The binder, a nanobody, covers a surface where strands, helices and loops meet on a methyltransferase FkbM domain-containing protein from Stappiaceae. This surface mixes hydrophobic side chains, charged side chains and accessible backbone.

Target sequence: MTTTEIYSTYPQETLTDLRETLAGQLEHVFGPVRGSLRHELWVVEKALGMHGAYFSNSGQDKFLNDAVLKNREGGIFLELGGYDGITGSNTLFFEKELGWTGLLIEPVPSNYAQAASVRRCACLNAAVGAPVPVADFLEIRSGYTQSGGLIDSIAPDLLDRIRLHPEHDERIARIPVRSIRDILEDMGIDRIDYLSLDVEGGEMAVLREFPFETVPVDTWSIENISDSPEIPSFMAGKGYEVIEFIGIDEIYRAT

Starting binder: QVQLQESGGGLVQAGGSLRLSCAASEHISGAKAVGWFRQAPGKEREFVAAIFLKLEVTYYADSVKGRFTISRDNAKRTQYLQMSSLKPEDTAVYYCAAAERMGGFLEPGGYVYWGQGTQVTVSS

Computed backbone of the complex, before any changes:
């Protein structure tokens, strides 16, 4: 039984007490611990029936709307690693409720097809990173289905754990990798209000290709599952600062 | 000077099909997307569909998704709108247009080049 499933069995008074305890603890932590507490708080609050308009796994969309974007209408988003277009989407709230449009990029064809069927934004079936004609892509067909990605970007110990799932079934696809710089040029995207970057360990390869000099981005959510100091150091060099930790994501804003 | 020209409009019964074409007189070097809008009498011009040229990514308005298909022949500089399962509410003047950026492509103001329009009439 997952943590989410367990909380759904709790009395509402117990969930309310837990929510208050977690909120109090949150004030005293930073970094990945803060991200984990924000995730736990988010799950408890959803069990209380809160946040029905939002889709993110840990409250990234609600936080960014409340703290940074403030119900801005008609913005432009970019979602890299869009999965099925709904589950855990950092951008669907903005599309659905605030009239935003944008681009969702998903490398797995079945996920892409699902996203394209339900999203109004443009959807592209592609892998992004350092451009090459062919790379090995891990598609996980059962088991930890959201953990697929470019094999060279997946930490070896994480790959071992993924493959230990009792129902694990995988396919190795040989696919091209595209530069995000080229995609943005081809789509005529010259500014981004919110960029969600979740490519399962390939984040730095995408960031090194990103055209910071020509495409301003107001705010980012960047997955940093390994808590690497490289991502925040790189972003600081590009004029961005971390403003929050939510789940395994770091939230950045231009300084 | 670039000219966009629509063709293929006409009268059709509900449930029928039409294929609209839009040809450009010359290459539009800055164009990223081409699209279709429509305007019924007394209404504002509304987005119908668009295709981004290099990646061939498509967009559709909710009212036409599943019934209309946009496509592009880049060699001929021609875009097509295949309309099927037509309804009387699809009656409008259909305009093709080209955009140089993604921002605002769901609105007429995001488009730089426009055709003259072709009438589609769907009778009950």
């Amino acid at each position: 039984m997952t943590t989410t499933e367990i909380y759904s069995t709790y009395p509402q008074e117990t969930l309310t007490d837990l929510r208050e305890t977690l909120a109090g603890q949150l004030e005293h932590v930073f970094g990945p611990v803060r991200g984990s507490l924000r995730h736990e708080l988010w799950v408890v609050e959803k069990a209380l029936g809160m946040h029905g308009a939002y889709f993110s796994n840990s409250g990234q969309d609600k936080f960014l709307n409340d703290a940074v974007l403030k119900n801005r209408e008609g913005g432009i988003f970019l979602e890299l690693g869009g999965y099925d277009g709904i589950t855990g989407s950092n951008t669907l709230f903005f599309e659905k409720e605030l009239g935003w449009t944008g681009l969702l990029i998903e490398p797995v064809p079945s996920n892409y097809a699902q996203a394209a069927s339900v999203r109004r934004c443009a959807c592209l079936n592609a892998a992004v990173g350092a451009p090459v004609p062919v790379a090995d892509f891990l598609e996980i067909r059962s088991g930890y289905t959201q953990s697929g990605g470019l094999i060279d970007s997946i930490a070896p110990d994480l790959l071992d754990r993924i493959r230990l799932h009792p129902e694990h079934d995988e396919r190795i696809a040989r696919i091209p990798v595209r530069s995000i710089r080229d995609i943005l040029e081809d789509m005529g995207i010259d500014r981004i209000d919110y960029l969600s970057l979740d490519v399962e360990g390939g984040e730095m390869a995408v960031l090194r290709e990103f055209p910071f000099e020509t495409v301003p981005v107001d705010t980012w959510s960047i997955e940093n599952i390994s808590d690497s100091p490289e991502i925040p150091s790189f972003m600081a060099g590009k004029g961005y600062e971390v403003i929050e930790f939510i789940g395994i994501d770091e939230i950045y804003r231009a300084t | 000077q670039v000219q966009l020209q629509e063709s293929g409009g006409g009268l059709v019964q509900a449930g029928g099909s039409l294929r609209l074409s839009c040809a450009a007189s010359e290459h539009i070097s800055g164009a990223k997307a081409v699209g279709w809008f429509r305007q019924a009498p007394g209404k504002e011009r509304e987005f119908v569909a668009a295709i981004f040229l290099k990646l061939e990514v498509t967009y559709y308005a909710d009212s036409v998704k599943g019934r209309f298909t946009i496509s592009r022949d880049n060699a001929k500089r021609t875009q097509y709108l295949q309309m099927s399962s037509l309804k009387p509410e699809d009656t409008a003047v259909y305009y093709c247009a080209a955009a140089e950026r993604m921002g605002g492509f769901l609105e007429p103001g995001g488009y730089v080049y426009w055709g003259q329009g072709t009438q589609v009439t769907v009778s009950s």

Numbering runs sequentially along each chain, without an antibody scheme. Every structure and outcome here is computed, and none has been measured at the bench. Each step makes substitutions in the parent sequence, the best binder design so far.

## Step 1

Problem: What follows from F52Y/F105P, in the binding loops CDR2 and CDR3?

Solution: The variant is expected to be a much weaker binder. Phe52 originally rests against target Met187, and Phe105 against target Thr101, but the variant cannot be placed reliably. The added hydroxyl may suit a hydrophobic contact poorly, or proline may distort CDR3. The parent sequence stays.

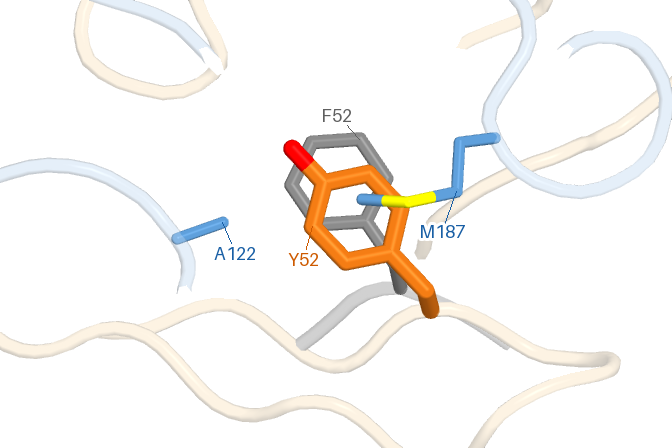
F52Y is shown with the old side chain in gray, the new one in orange, and target Ala122 and Met187 in blue. Throughout, dashed lines are the polar contacts of just the one model drawn; the description keeps to bonds found in a majority of the models.

## Step 2

Problem: How does L55I/Y59D, both in CDR2, fare?

Solution: Much weaker binding is expected, and neither substitution is kept. Leu55 contacts target Leu124, Asp186 and Met187, while Tyr59 lies along target Arg120 to Ala122 and hydrogen-bonds to the backbone of target Gly102 and Ala122. The new contacts are uncertain, but a short, charged aspartate probably cannot do the work of tyrosine's ring and hydroxyl.

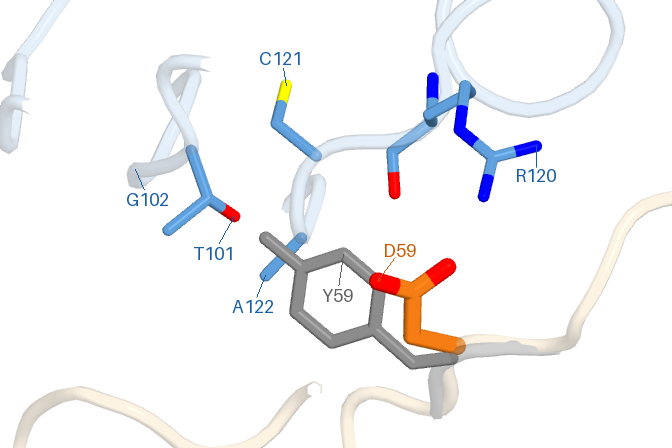
Y59D is overlaid on the earlier pose, near target Gly102, Arg120 and Ala122.

## Step 3

Problem: What does F52Y/L106Q, in CDR2 and CDR3, do?

Solution: It is expected to give a far weaker binder and is dropped. Phe52 meets target Met187, and Leu106 grazes target Thr101. Both substitutions add polarity, which may be costly to bury, though no dependable model of the complex emerges to check this.

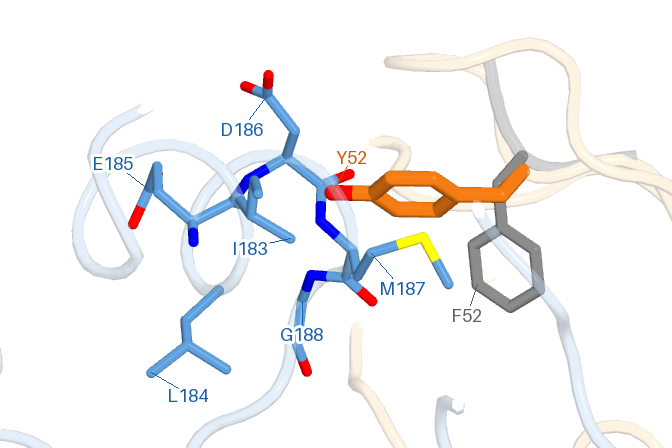
F52Y is overlaid on the earlier pose, beside target Ile183 through Gly188.

## Step 4

Problem: How does V57P/G103R, in CDR2 and CDR3, compare with the parent sequence?

Solution: This variant is expected to be a stronger binder and becomes the parent sequence. Pro57 keeps valine's contacts with target Ala122 and Met187 but loses target Leu124. Gly103 only brushed target Ile76, whereas Arg103 sits near the similarly charged target Arg191. These contacts do not explain the gain.

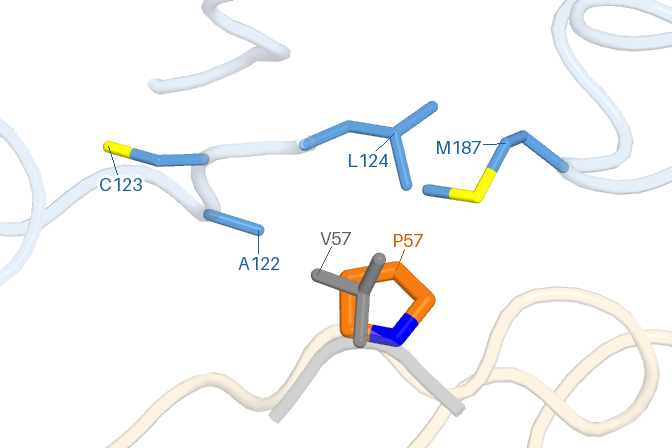
V57P is shown with target Ala122, Leu124 and Met187.

## Step 5

Problem: What happens with L53I/P57V, both in CDR2?

Solution: A stronger binder is expected, so both substitutions carry forward alongside Arg103. The restored Val57 regains target Leu124 while keeping target Ala122 and Met187, and binder Tyr59 gains contact with target Arg120. Position 53 has no steady contact before or after. Valine may fill the hydrophobic patch better, but an indirect effect of Ile53 is also possible.

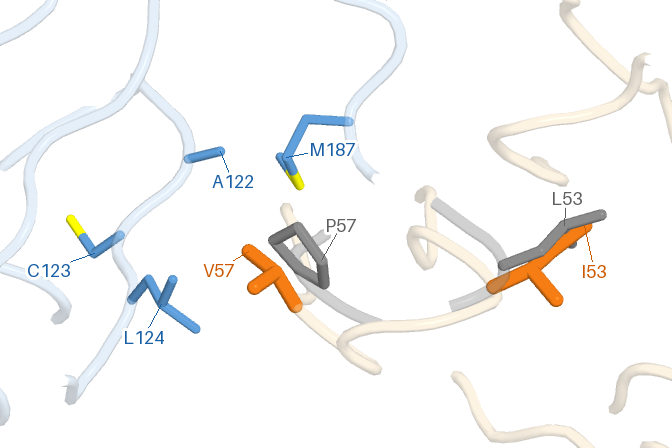
L53I/P57V is shown with target Ala122, Leu124 and Met187.

## Step 6

Problem: What is the effect of F52Y/R101L, in CDR2 and CDR3?

Solution: Predicted binding is much weaker, and the parent sequence stands. Leu101 still touches target Asp190 but cannot form arginine's salt bridge with it. Tyr52 retains the contact with target Met187. Elsewhere, binder Leu55 loses target Ile183 and binder Lys32 gains target Asp186. Either the added hydroxyl or a hydrophobic side chain against a carboxylate could be responsible.

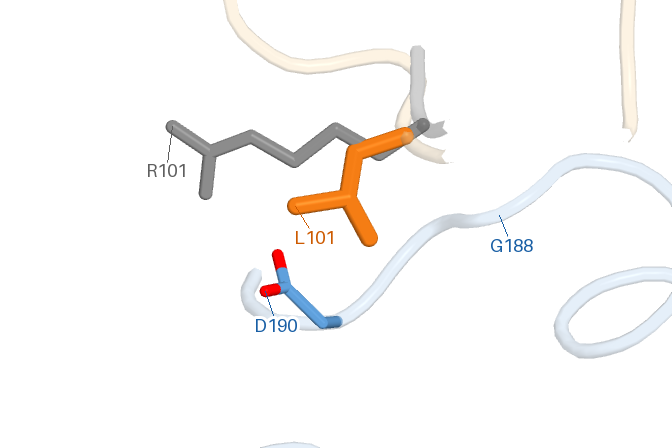
R101L is shown beside target Gly188 and Asp190.

## Step 7

Problem: How does K32T/R103P, in CDR1 and CDR3, turn out?

Solution: It is expected to be a much weaker binder and is set aside. Lys32 makes a salt bridge with target Glu185 and a hydrogen bond to its backbone. Arg103 now lies against target Arg191 and pairs with target Asp193. The variant's placement is uncertain, but both replacements lack the reach and charge for these interactions.

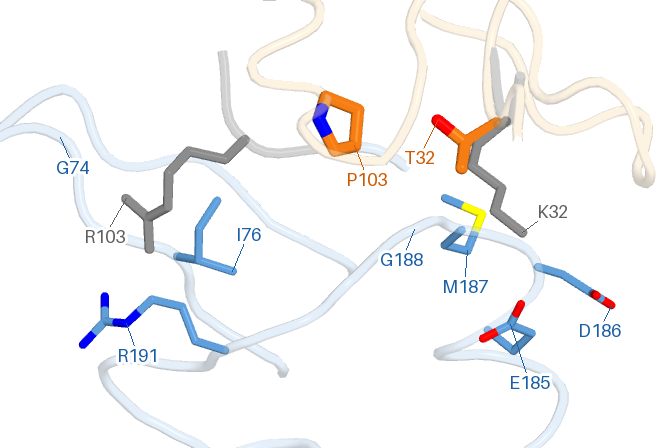
K32T/R103P is overlaid on the earlier pose, near target Ile76, Glu185 and Arg191.

## Step 8

Problem: What comes of Y59F/R103A, in CDR2 and CDR3?

Solution: The pair is expected to give a weaker binder and is not kept. Phe59 still meets target Cys121 and Ala122, but loses tyrosine's contact with target Arg120 and the hydrogen bond to its backbone. Ala103 gives up the salt bridge to target Asp193 and merely grazes target Ile76. Binder Lys65 also loses its hydrogen bond to target Ala116. These polar losses plausibly add up.

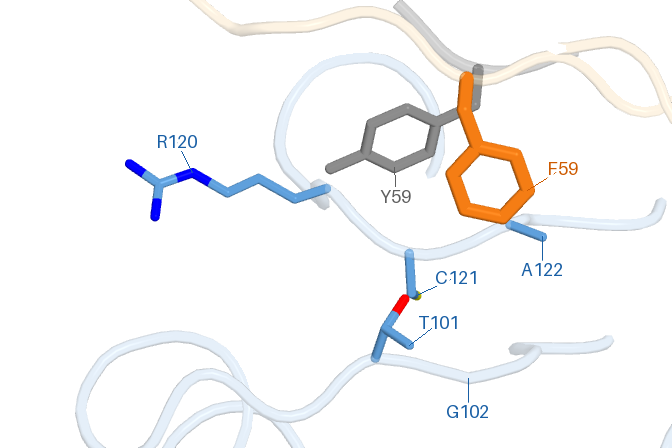
Y59F is shown with target Arg120, Cys121 and Ala122.

## Step 9

Problem: What does K32N/F52I, in CDR1 and CDR2, change?

Solution: Far weaker binding is expected, leaving the parent sequence in place. Asparagine cannot reproduce the Lys32 salt bridge to target Glu185, and isoleucine lacks the flat ring that Phe52 offers target Met187. Without a trustworthy bound arrangement, both remain possible causes.

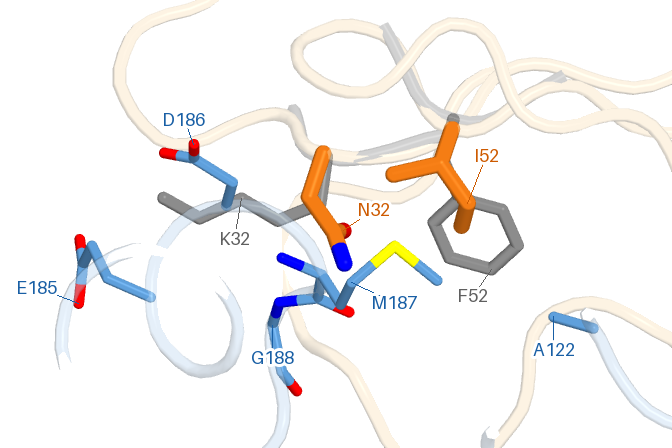
K32N/F52I is overlaid on the earlier pose, near target Glu185 and Met187.

## Step 10

Problem: How does K54I/Y59D, both in CDR2, compare?

Solution: The variant is expected to be a much weaker binder and is discarded. Lys54 touches target Asp186, and Tyr59 lines target Arg120 to Ala122. No reliable new contacts are available. Losing the ring may matter, as may making the loop more negative near an acidic target residue.

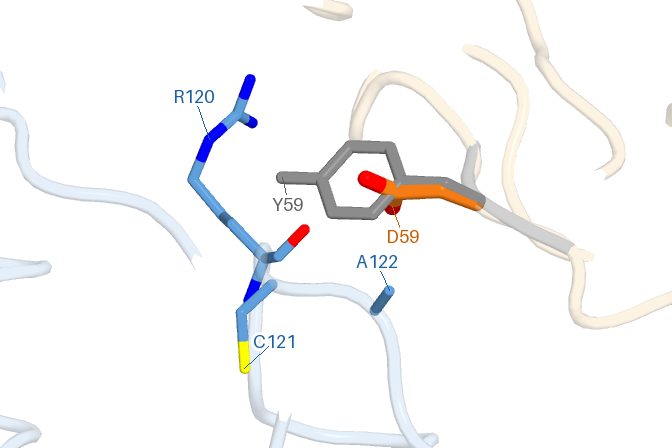
Y59D is overlaid on the earlier pose, beside target Arg120, Cys121 and Ala122.

## Step 11

Problem: What results from F52P/Y59K, also in CDR2?

Solution: A much weaker binder is expected, so the parent sequence stays. The substitutions remove the rings facing target Met187 and target Arg120 to Ala122, and the binder's position becomes uncertain. Proline may also strain the backbone, and lysine may repel target Arg120.

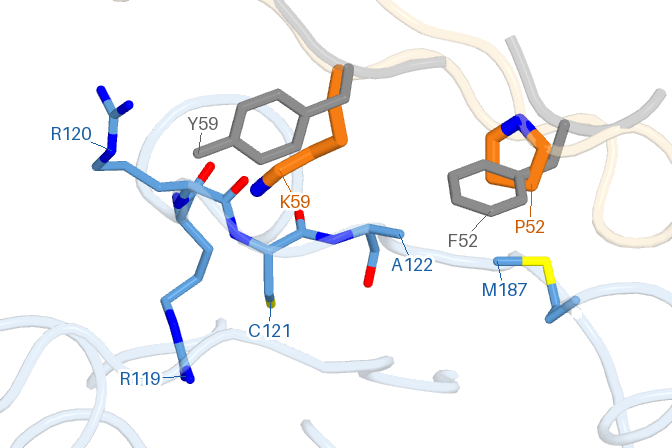
F52P/Y59K is overlaid on the earlier pose, near target Arg120, Ala122 and Met187.

## Step 12

Problem: How does R101G/F105L, both in CDR3, fare?

Solution: It is expected to be a stronger binder and becomes the parent sequence. Gly101 trades the salt bridge with target Asp190 for faint contact with target Met187 and Gly188, and Leu105 loses phenylalanine's light touch on target Thr101.

Elsewhere, binder Met102 gains a backbone hydrogen bond with target Met187, and binder Val57 exchanges target Met187 for target Leu103. Binder Lys32 loses its salt bridge to target Glu185, and binder Leu55 loses target Leu124. Glycine's flexibility may let CDR3 settle closer, although neither substitution is isolated. The Arg101 salt bridge appears dispensable, so its loss alone probably does not explain step 6.

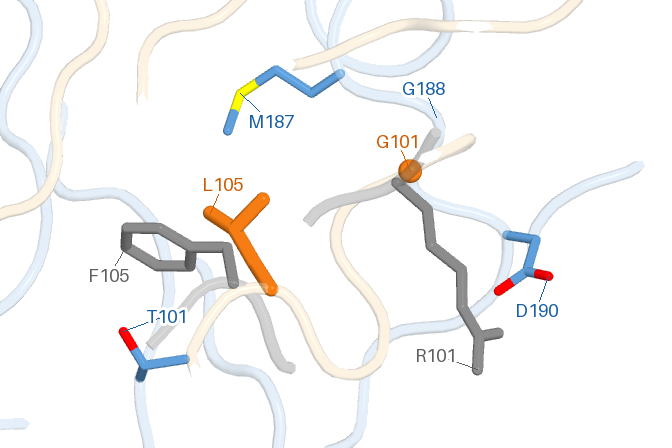
R101G/F105L is shown with target Thr101, Met187, Gly188 and Asp190.

## Step 13

Problem: What follows from L55I/M102H, in CDR2 and CDR3?

Solution: Binding is predicted to be far weaker, and the pair is dropped. His102 keeps target Ile189 and the backbone bond to target Met187, but loses methionine's contacts with target Ile76 and Thr101 and the backbone bond to target Gly188. Ile55 exchanges target Met187 for Leu124. Binder Tyr59 and Lys65 lose hydrogen bonds to target Gly102 and Arg119, respectively. A rigid, polar ring may fit poorly where flexible methionine lay.

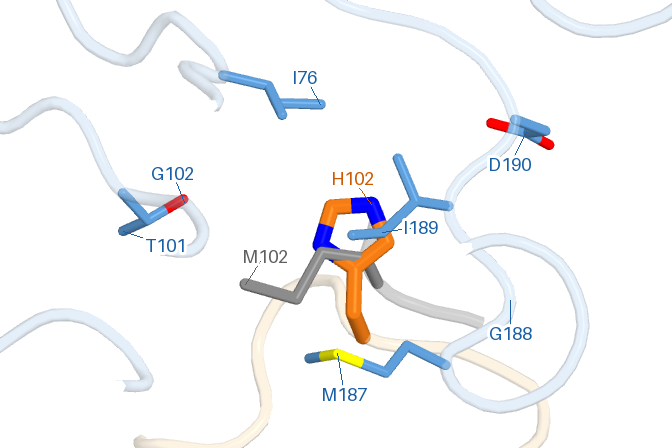
M102H is shown among target Ile76, Thr101, Gly188 and Ile189.

## Step 14

Problem: What does F52L/L106W, in CDR2 and CDR3, do?

Solution: It is expected to yield a much weaker binder and is not adopted. In the parent sequence, Phe52 sits against target Met187 and Leu106 against target Thr101. The variant has no convincing placement. Leucine may cover the methionine too thinly, or tryptophan may crowd its site.

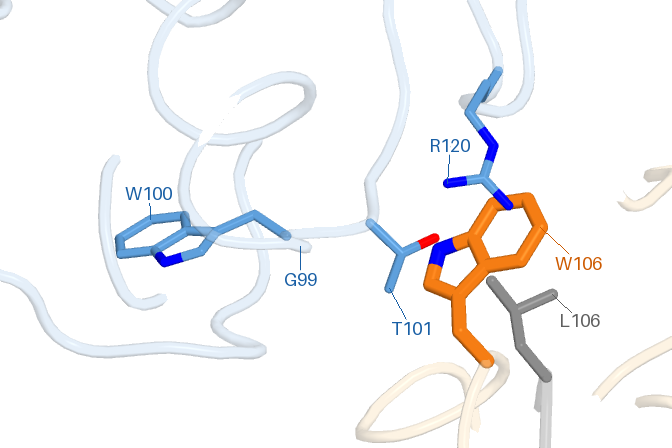
L106W is shown near target Trp100, Thr101 and Arg120.

## Step 15

Problem: How does M102N/L106Y, both in CDR3, turn out?

Solution: A far weaker binder is expected, and the parent sequence stands. Met102 spans target Ile76, Thr101 and Ile189, with binder Leu106 also against that threonine. Short, polar asparagine probably cannot fill this space, and tyrosine adds bulk nearby, but the variant's contacts are too uncertain to tell.

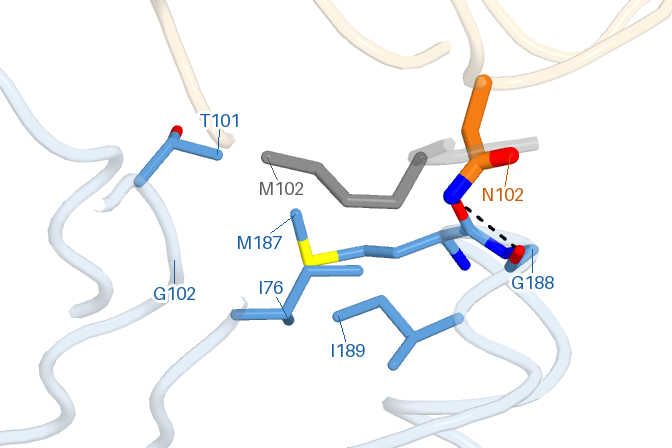
M102N is shown among target Ile76, Thr101 and Ile189.

## Step 16

Problem: What is the effect of F52L/L106F, in CDR2 and CDR3?

Solution: The variant is expected to be a much weaker binder and is set aside. It removes the ring facing target Met187 and adds one where leucine met target Thr101, leaving no dependable pose. The resemblance to step 14 casts suspicion on Leu52, though both variants also enlarge position 106.

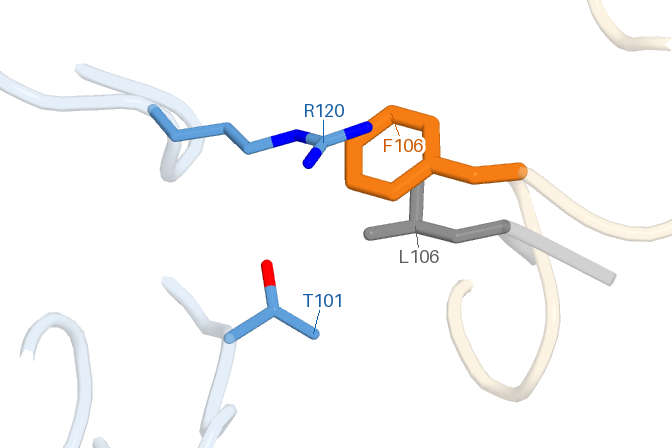
L106F is shown beside target Thr101 and Arg120.

## Step 17

Problem: What happens with F52L/R103K, in CDR2 and CDR3?

Solution: Much weaker binding is expected, and neither substitution is kept. Phe52 contacts target Met187, while Arg103 now forms a salt bridge with target Asp190. The variant cannot be positioned with confidence. Since lysine preserves the charge, the lost ring seems the likelier cause, although arginine's shape may matter too.

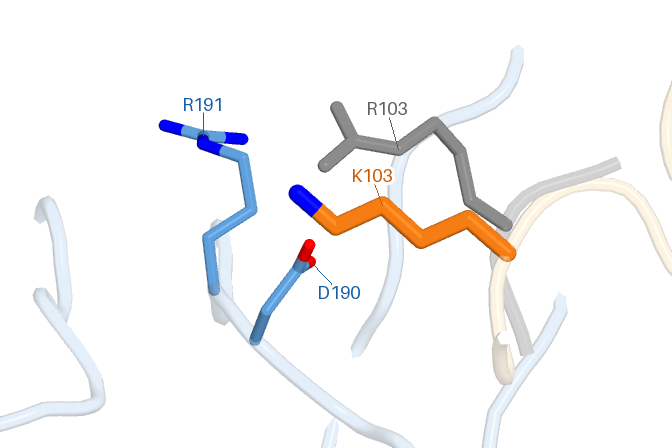
R103K is overlaid on the earlier pose, beside target Asp190 and Arg191.

## What the target wants

The best design comes from step 12 and carries L53I/R101G/G103R/F105L. It is expected to be a much stronger binder than the starting design, and its interface is predicted with confidence.

Final binder: QVQLQESGGGLVQAGGSLRLSCAASEHISGAKAVGWFRQAPGKEREFVAAIFIKLEVTYYADSVKGRFTISRDNAKRTQYLQMSSLKPEDTAVYYCAAAEGMRGLLEPGGYVYWGQGTQVTVSS

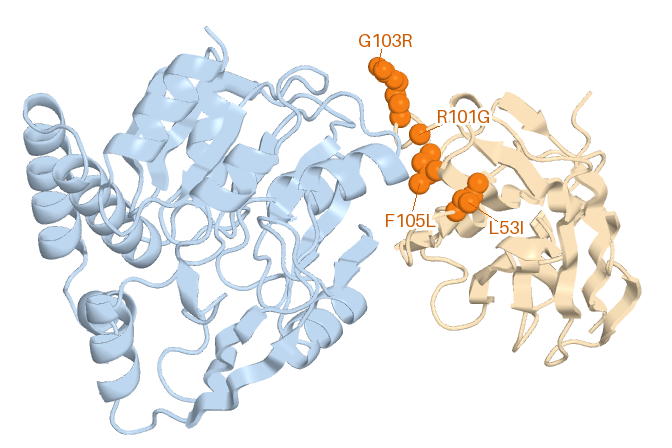
The final complex shows the target in pale blue and the binder in pale orange, with side chains that differ from the start as orange spheres.

The predictions favor hydrophobic cover around target Met187, combined with hydrogen bonds to the target's backbone. In CDR2, this means Phe52 against that methionine, aliphatic Leu55 and Val57 on the surrounding patch, and Tyr59 with its ring against target Cys121 and Ala122 and a hydrogen bond to target Gly102. In CDR3, flexible Met102 reaches target Ile76, Thr101 and Ile189 while its backbone pairs with target Met187 and Gly188. Small Gly101 and medium-sized Leu106 accompany this arrangement.

Around these, the favored design has polar links from binder Lys32 to the backbone of target Glu185, and from binder Lys65 to that of target Ala116 and Arg119. Binder Asp62 and Arg103 form salt bridges with target Arg120 and Asp190, respectively.

The predictions disfavor variants that replace binder Phe52 or Tyr59, even conservatively, shorten Lys32, make position 102 polar, or put an aromatic ring at 106. Because the substitutions come in pairs, each preference is an inference, best supported where it recurs with different partners, as at positions 52 and 59.